Side-chain replacements in a minibinder against an IS200-like transposase protein

The target was a bacterial transposase IS200-like domain-containing protein.

Target sequence: MSTYTQILYHIVFATKNREPVLRKNHRADLYTYIGDIVQKRDGHLCCIGGAEDHVHILCSLHPALALADLVKEIKTASSSWIKSENVFPDFRYWQSGYGAFTCSPETKERIAEYILNQEQHHATESSADELKRLLAETGVEYDVEYFE

Starting binder sequence: MSELEKLLIKLAEKAREKDPSMTPTFVKGDDGEEEEEDGEEAEKERESLIMRMVPFLLYFLKN

Predicted structure:
Amino acid sequence: MSTYTQILYHIVFATKNREPVLRKNHRADLYTYIGDIVQKRDGHLCCIGGAEDHVHILCSLHPALALADLVKEIKTASSSWIKSENVFPDFRYWQSGYGAFTCSPETKERIAEYILNQEQHHATESSADELKRLLAETGVEYDVEYFE
Amino acid sequence: MSELEKLLIKLAEKAREKDPSMTPTFVKGDDGEEEEEDGEEAEKERESLIMRMVPFLLYFLKN
Repeated sequence: MSTYTQILYHIVFATKNREPVLRKNHRADLYTYIGDIVQKRDGHLCCIGGAEDHVHILCSLHPALALADLVKEIKTASSSWIKSENVFPDFRYWQSGYGAFTCSPETKERIAEYILNQEQHHATESSADELKRLLAETGVEYDVEYFE
Repeated sequence: MSELEKLLIKLAEKAREKDPSMTPTFVKGDDGEEEEEDGEEAEKERESLIMRMVPFLLYFLKN
């Protein structure tokens, strides 16, 4: 049990209706709260980031724990904490559901770079504008009319 | 399947050339909190979630 054998998860979820309620001044407090949950469940937090309407988490998952159970605990506990401590006054609840990617340890640093730059990117660029830019940079064609 | 979800799957297939483990997962989860859901709003929120996942894959493929 001494070696690194766990697959990594890149988890993403958003506020209900993508309401921009996660104000910058308490965002780090949220990230610390989530990180403590991950560590309490014997996971390893690699990084966490996001913007005013969503969160990205890169972490390992203990082999005995289902990802869904970890995410449910994160969302349930953080929602209760936000409300009881009025951490984000306009917060109501998280969006139902989440997305995740499995990924290998070899790509951890690339993924972490994306996650840690989320706040910087969204300071000058909407989510739709980010997608448009990345589509243009990669040459992938997609009907931009769907971006809002 | 939406066009955005088709794009996500296509990009994930390309991403697996760099990281064979790269697999997107969607979970329509019960987070234990109060949920408001109607069919049109639920579909918009699912599309919005996929919109957060697609830019990551594009970034990953570029770098």

All structures and effects described here are predictions from a structural model, plausible but not verified by measurement.

The first trial made the replacements E34L/E36V/S48Q/L58N in the starting design, which served as the baseline. If these were made in the real protein, binding would probably be severely compromised. Binder L58, on the second helix, had rested against a largely nonpolar patch formed by target L134, L135, T138 and V140. Binder S48 had touched target R18, while the two loop glutamates hardly reached the target. The variant could not be placed reliably, so its contacts were unknown. A polar asparagine seemed ill suited to that patch, although its effect was not isolated.

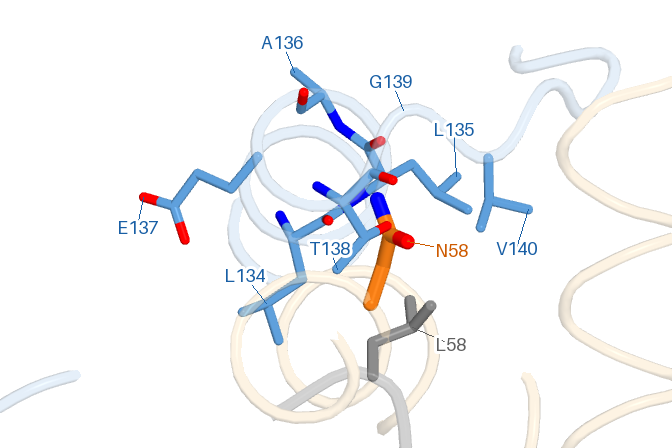
L58N near target L134, L135, T138 and V140, with the variant laid onto the baseline's pose, the old side chain gray, the new one orange and target residues blue. Dashes in these pictures mark polar contacts in a single prediction; the description keeps to bonds found in a majority of the models.

With L8P/L11F/E36Q/E45R in place, predicted binding fell sharply, and again no dependable arrangement emerged. Binder E45 had formed a salt bridge with target K16 and a hydrogen bond to the backbone of target N17, so arginine would bring a positive charge toward a lysine. Binder L8 had met target F101 from the first helix, where proline, lacking a backbone NH, could disturb the fold. Either might have contributed.

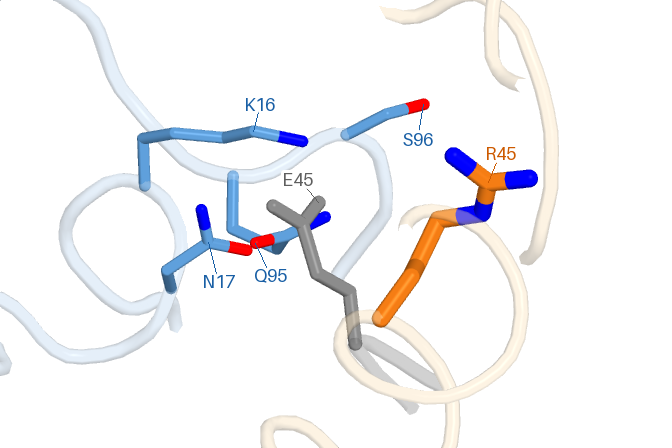
E45R beside target K16, N17, Q95 and S96.

The T23K variant's predicted affinity for the target decreased. Binder T23 lay in the strand that paired with the target, and both threonine and lysine made the same backbone hydrogen bonds to target T102. Nearby, binder D19 and S21 lost their packing against target S104 and C103, respectively, though S21 gained a hydrogen bond. Threonine's beta-branched side chain favors strands, so lysine may have supported this segment less well.

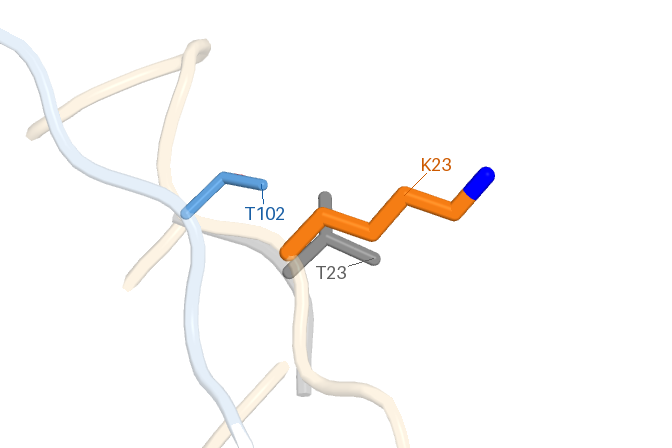
T23K next to target T102.

The mutant E3I/V27I/K28T/F56Y was classified as strongly affinity-reducing in the predictions. Binder I27 kept the strand pairing with target Y98, and binder Y56 sat among target H10, F101, I111 and Y114, as phenylalanine had. The first helix changed more: binder position 3 switched from target Y142 to Y146, and binder L4 and L7 lost hold of Y142. That loosening, or the cost of burying a tyrosine hydroxyl, could have been responsible.

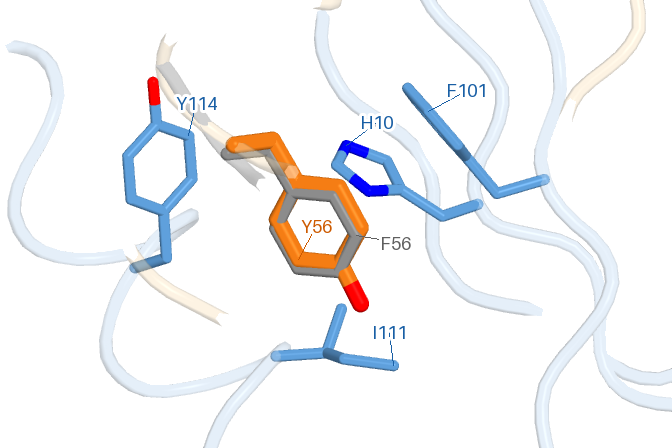
F56Y among target H10, F101, I111 and Y114.

If L7F were made, binding would probably be about the same. In the binder's first helix, leucine had touched target Y142, and the larger ring reached target V140 as well, while binder L8 lost contact with target F101. The extra bulk apparently traded one contact for another, and the replacement was not kept.

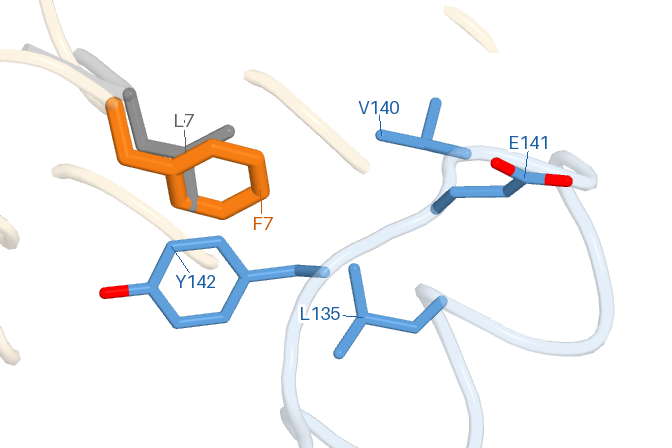
L7F near target L135, V140, E141 and Y142.

With L4M in place, modelled binding stayed level. Binder L4 had made a backbone hydrogen bond to target Y142, whereas methionine lay against target Y142 and F147. Its flexible, nonpolar chain seemed compatible with these aromatic residues but offered no clear advantage, so the baseline stood.

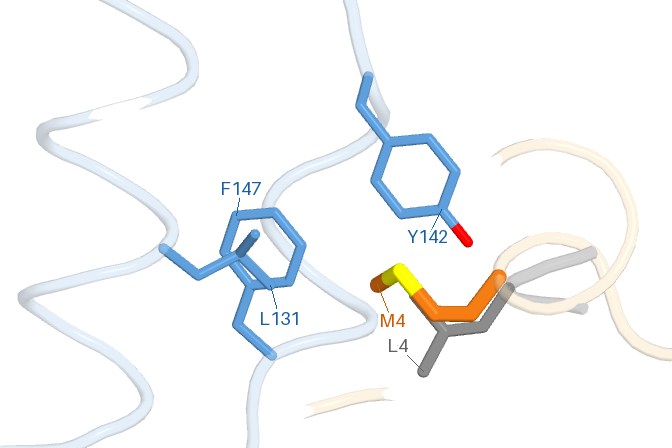
L4M near target L131, Y142 and F147.

The D19A variant's predicted affinity decreased greatly, and the model could not settle on a bound position. From the loop before the binder's strand, D19 had made hydrogen bonds to the side chains of target S104 and T107 and to the backbone of S104. A carboxylate can accept bonds from hydroxyls and backbone NH groups alike, while alanine's methyl accepts none. Because the replacement came alone, it pointed to this aspartate as a polar anchor.

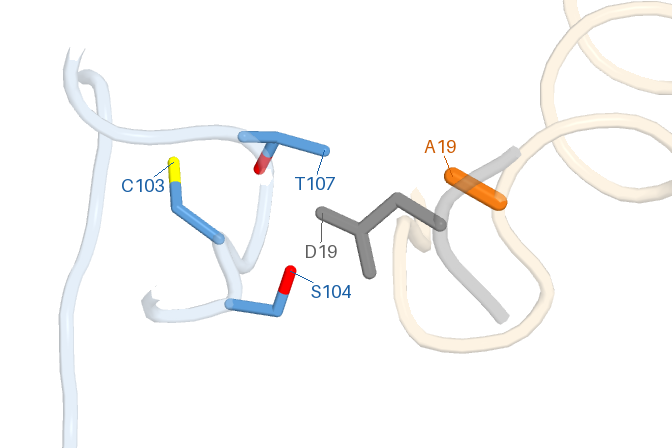
D19A beside target C103, S104 and T107.

The mutant S21G/D31G/E33N/R52D was predicted to be affinity-neutral. Binder R52, on the second helix, had sat near the like charge of target R18. Aspartate formed a salt bridge with R18 and a hydrogen bond to target S127, while binder N33 bonded to the backbone of target W94. The new glycines, however, gave up packing against target C103 and K75. Gains and losses may have cancelled, and none of these replacements was carried forward.

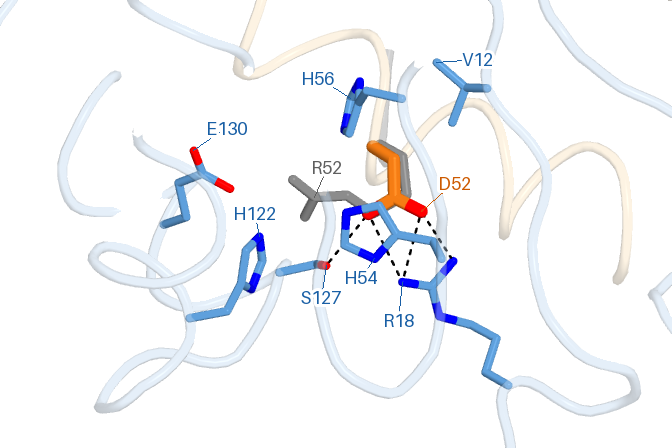
R52D among target V12, R18, H54, S127 and E130.

If E3K/L4R/E34Q/S48A were made, binding would probably be compromised. Binder R4 kept the backbone bond to target Y142 and added contacts with target Y146 and F147, and binder A48 still touched target R18. Elsewhere, binder S21 and P55 lost their packing with target C103 and E130, respectively. These mixed changes did not clearly explain the decline.

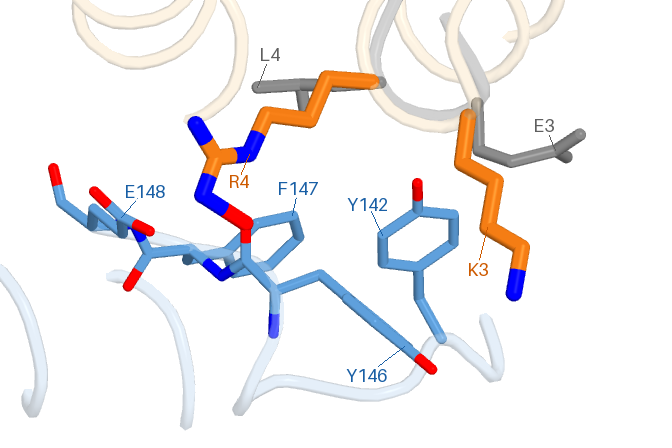
L4R and E3K near target Y142, Y146 and F147.

With L7Y/E36W/L49Q/F60E in place, predicted binding fell steeply, leaving no trustworthy complex to inspect. On the binder's second helix, L49 had covered target V12, Y98 and G99, and F60 had leaned on target T107 and R110. Glutamate might look like a natural partner for that arginine, but both replacements put polar groups where hydrophobic ones had been packed. Removing water from polar groups is costly, which plausibly contributed.

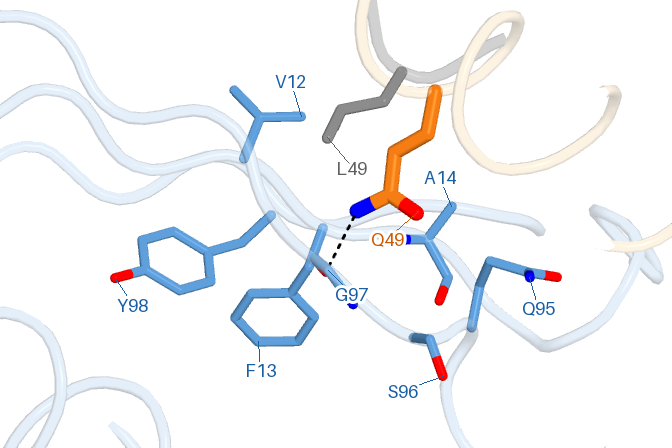
L49Q near target V12, Q95, S96, G97 and Y98.

The D31R/E33K/L49R/R52E variant's computed affinity decreased. Binder E52 gained a salt bridge with target R18 and hydrogen bonds to target H54 and S127, but it also approached the negative charge of target E130. Binder R49 left target V12 and bonded to the backbone of target S96. Binder position 31 lost touch with target K75, and the D19 anchor lost part of its hold on target S104. Together, these costs appeared to outweigh the new salt bridge.

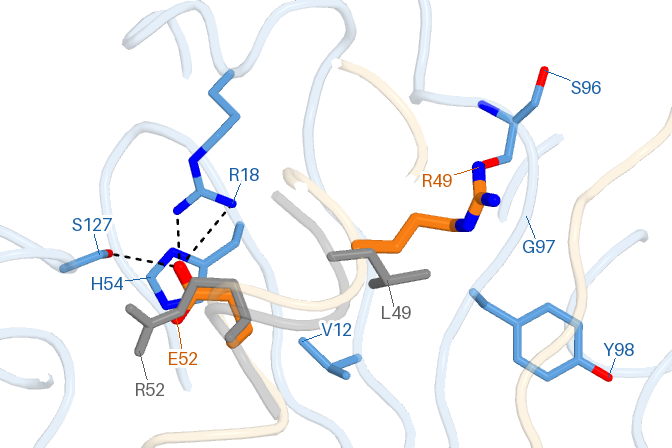
R52E and L49R with target V12, R18, H54, S96, Y98 and S127.

For L7Y/T23R/F26I/L49K, the predicted classification was strongly affinity-reducing. No reliable binding geometry was found, so only the old contacts offered clues. Binder L7 had touched target Y142, T23 had paired with target T102, and L49 had sat against target V12 and Y98. Like the earlier polar replacements of L49, lysine accompanied a loss, suggesting a preference for a hydrophobic residue, though none was tried alone.

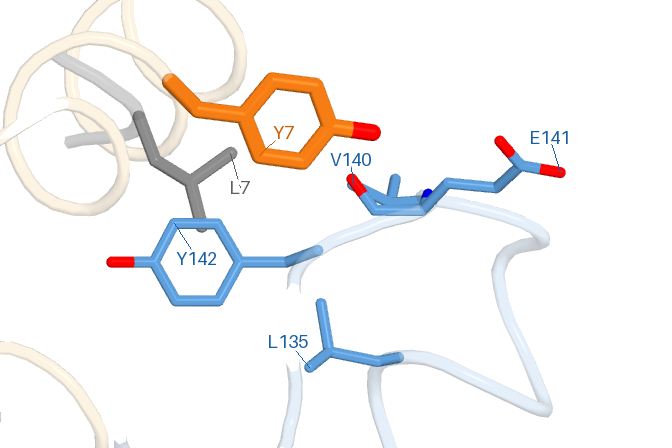
L7Y near target L135, V140 and Y142, with the variant laid onto the baseline's pose.

If P55K were made, binding would probably be greatly improved. Binder P55 had sat within the second helix against target E130 and L131. Lysine formed a salt bridge with target E130, made a hydrogen bond to target S127 and lay against target L134. Two benefits were plausible: the positive charge complemented the glutamate, and removing proline restored a backbone NH for helical hydrogen bonding. The trial could not separate them. P55K was carried forward into a new baseline.

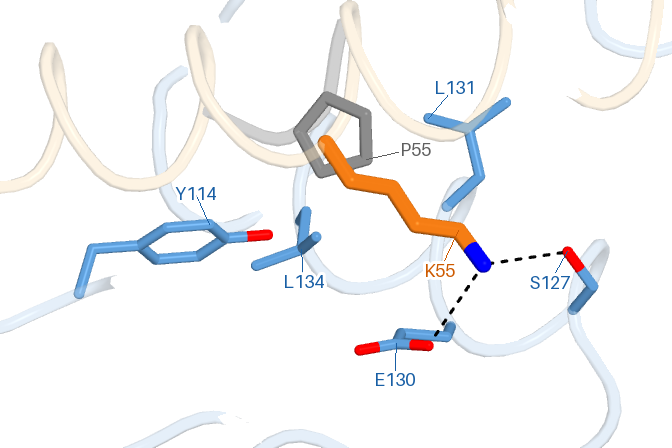
P55K among target Y114, S127, E130, L131 and L134.

With S21E/T25I/G32A/M51R added to that baseline, predicted binding rose. In the binder's loop, E21 kept serine's contacts with target T102, C103 and S104 and also reached target I7. Binder I25, beta-branched like threonine but more hydrophobic, preserved the backbone pairing with target A100 and added packing against it. Binder A32 only grazed target T76, and R51 stayed against target L131. Broader packing along the loop and strand may have helped, but no single replacement could be credited. All four joined P55K in the baseline.

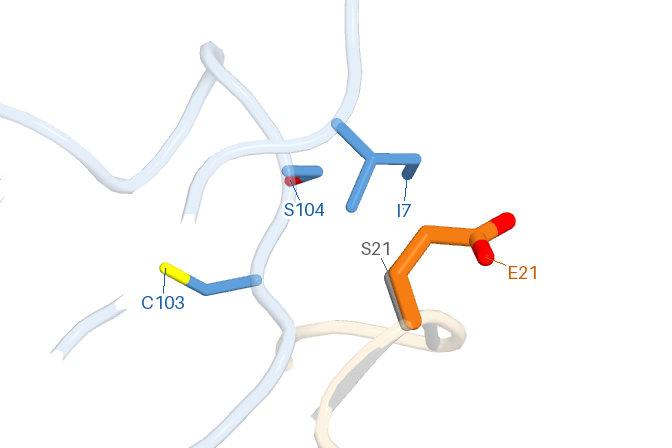
S21E beside target I7, C103 and S104.

The L8F/E21G/K55I/Y59W variant's predicted affinity decreased relative to the updated baseline. Binder I55 touched target S127, E130 and L131 but could not make lysine's salt bridge. Binder G21 lost the packing against target I7, C103 and S104, and F8 no longer met target F101, although W59 reached target R110 as well as Y114. The result was consistent with useful roles for binder K55 and E21 without proving either, and both were retained.

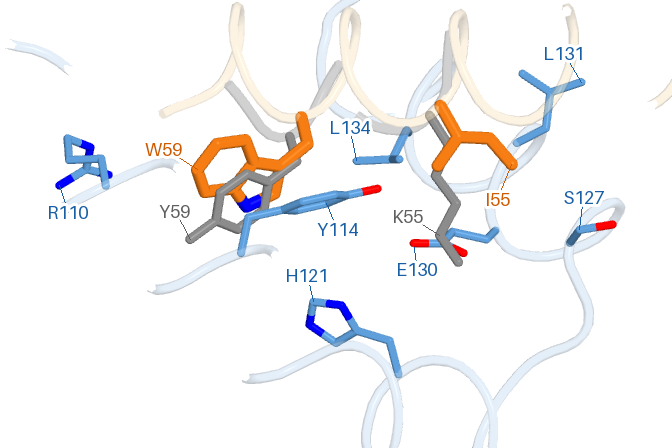
K55I and Y59W with target R110, Y114, S127, E130 and L131.

The mutant K28E was computed to be affinity-neutral. Binder K28, in the loop after the strand, had only brushed target S96 and G97, and glutamate made similarly faint contact with G97. Reversing the charge probably mattered little because neither side chain had a close partner on the target. The baseline was unchanged.

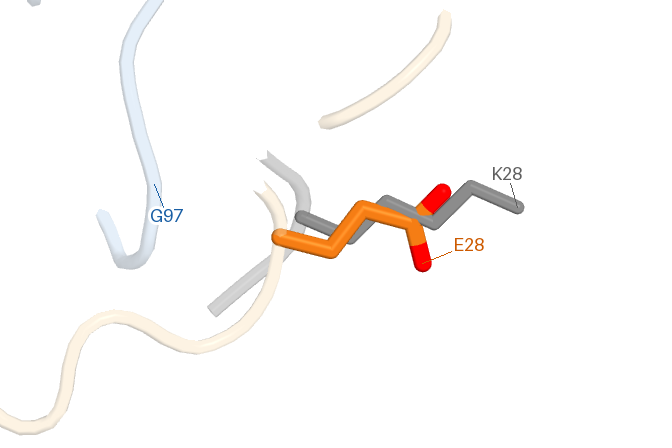
K28E next to target G97.

If L8M/F26I/F56L/N63E were made, binding would probably be compromised. Binder L56 still met target H10, F101, I111 and Y114, but leucine may have filled that space less fully than a flat aromatic ring. Binder M8 lost the contact with target F101, while binder positions 26 and 63 were marginal to the interface. As with F56Y, the accompanying replacements prevented a firm assignment of cause.

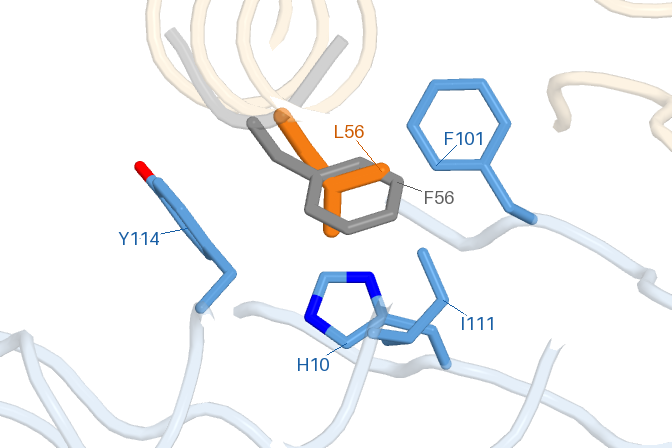
F56L among target H10, F101, I111 and Y114.

With E3A in place, expected binding stayed level. Alanine touched target Y146 as glutamate had, suggesting that this contact near the binder's N-terminus did not need a charge. Binder K14 gained a contact with target V140, while binder L7 lost one with target Y142. The replacement was not adopted.

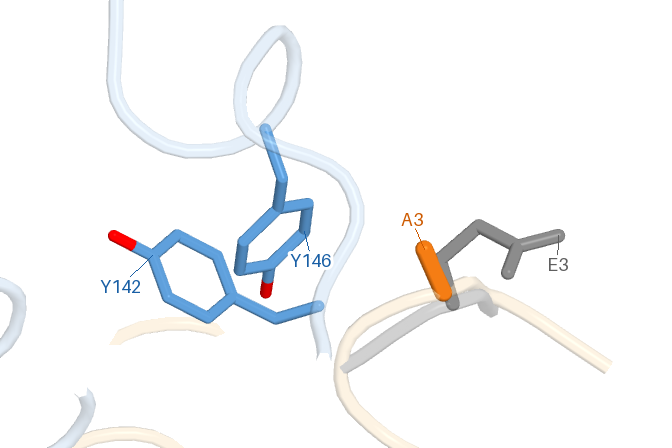
E3A near target Y142 and Y146.

The best design overall carried S21E/T25I/G32A/M51R/P55K. It was predicted to bind far better than the starting design, and its interface was modelled with confidence.

Final binder sequence: MSELEKLLIKLAEKAREKDPEMTPIFVKGDDAEEEEEDGEEAEKERESLIRRMVKFLLYFLKN

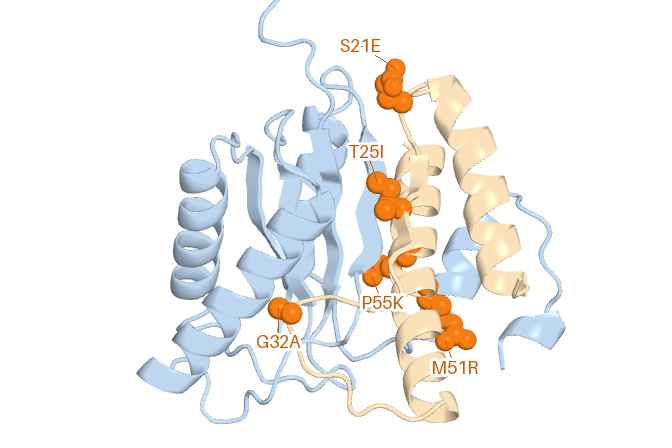
The whole final complex, with the target pale blue, the binder pale orange and the side chains that differ from the start shown as orange spheres.

Taken together, the predictions favored a binder whose strand paired with target T102, A100 and Y98 through positions 23, 25 and 27, filled in the best design by beta-branched threonine, isoleucine and valine. Just before the strand, they favored aspartate at binder position 19 to accept hydrogen bonds from target S104 and T107. On the second helix, they favored lysine over proline at position 55, facing target E130. The preferences at positions 19, 23 and 55 rested on single replacements, whereas support for E21 and I25 came only from combinations.

The predictions also favored keeping the hydrophobic face of the binder's second helix: L49 over target V12 and Y98, F56 among target H10, F101, I111 and Y114, L58 against target L134 and L135, and F60 beside target T107 and R110. They argued against removing binder D19 or placing lysine at position 23 and, more tentatively, against polar residues at positions 49, 58 and 60 or resizing F56. Single replacements at binder positions 3, 4, 7 and 28 brought little predicted change, and a new salt bridge from position 52 gave no net predicted gain in either combination tried.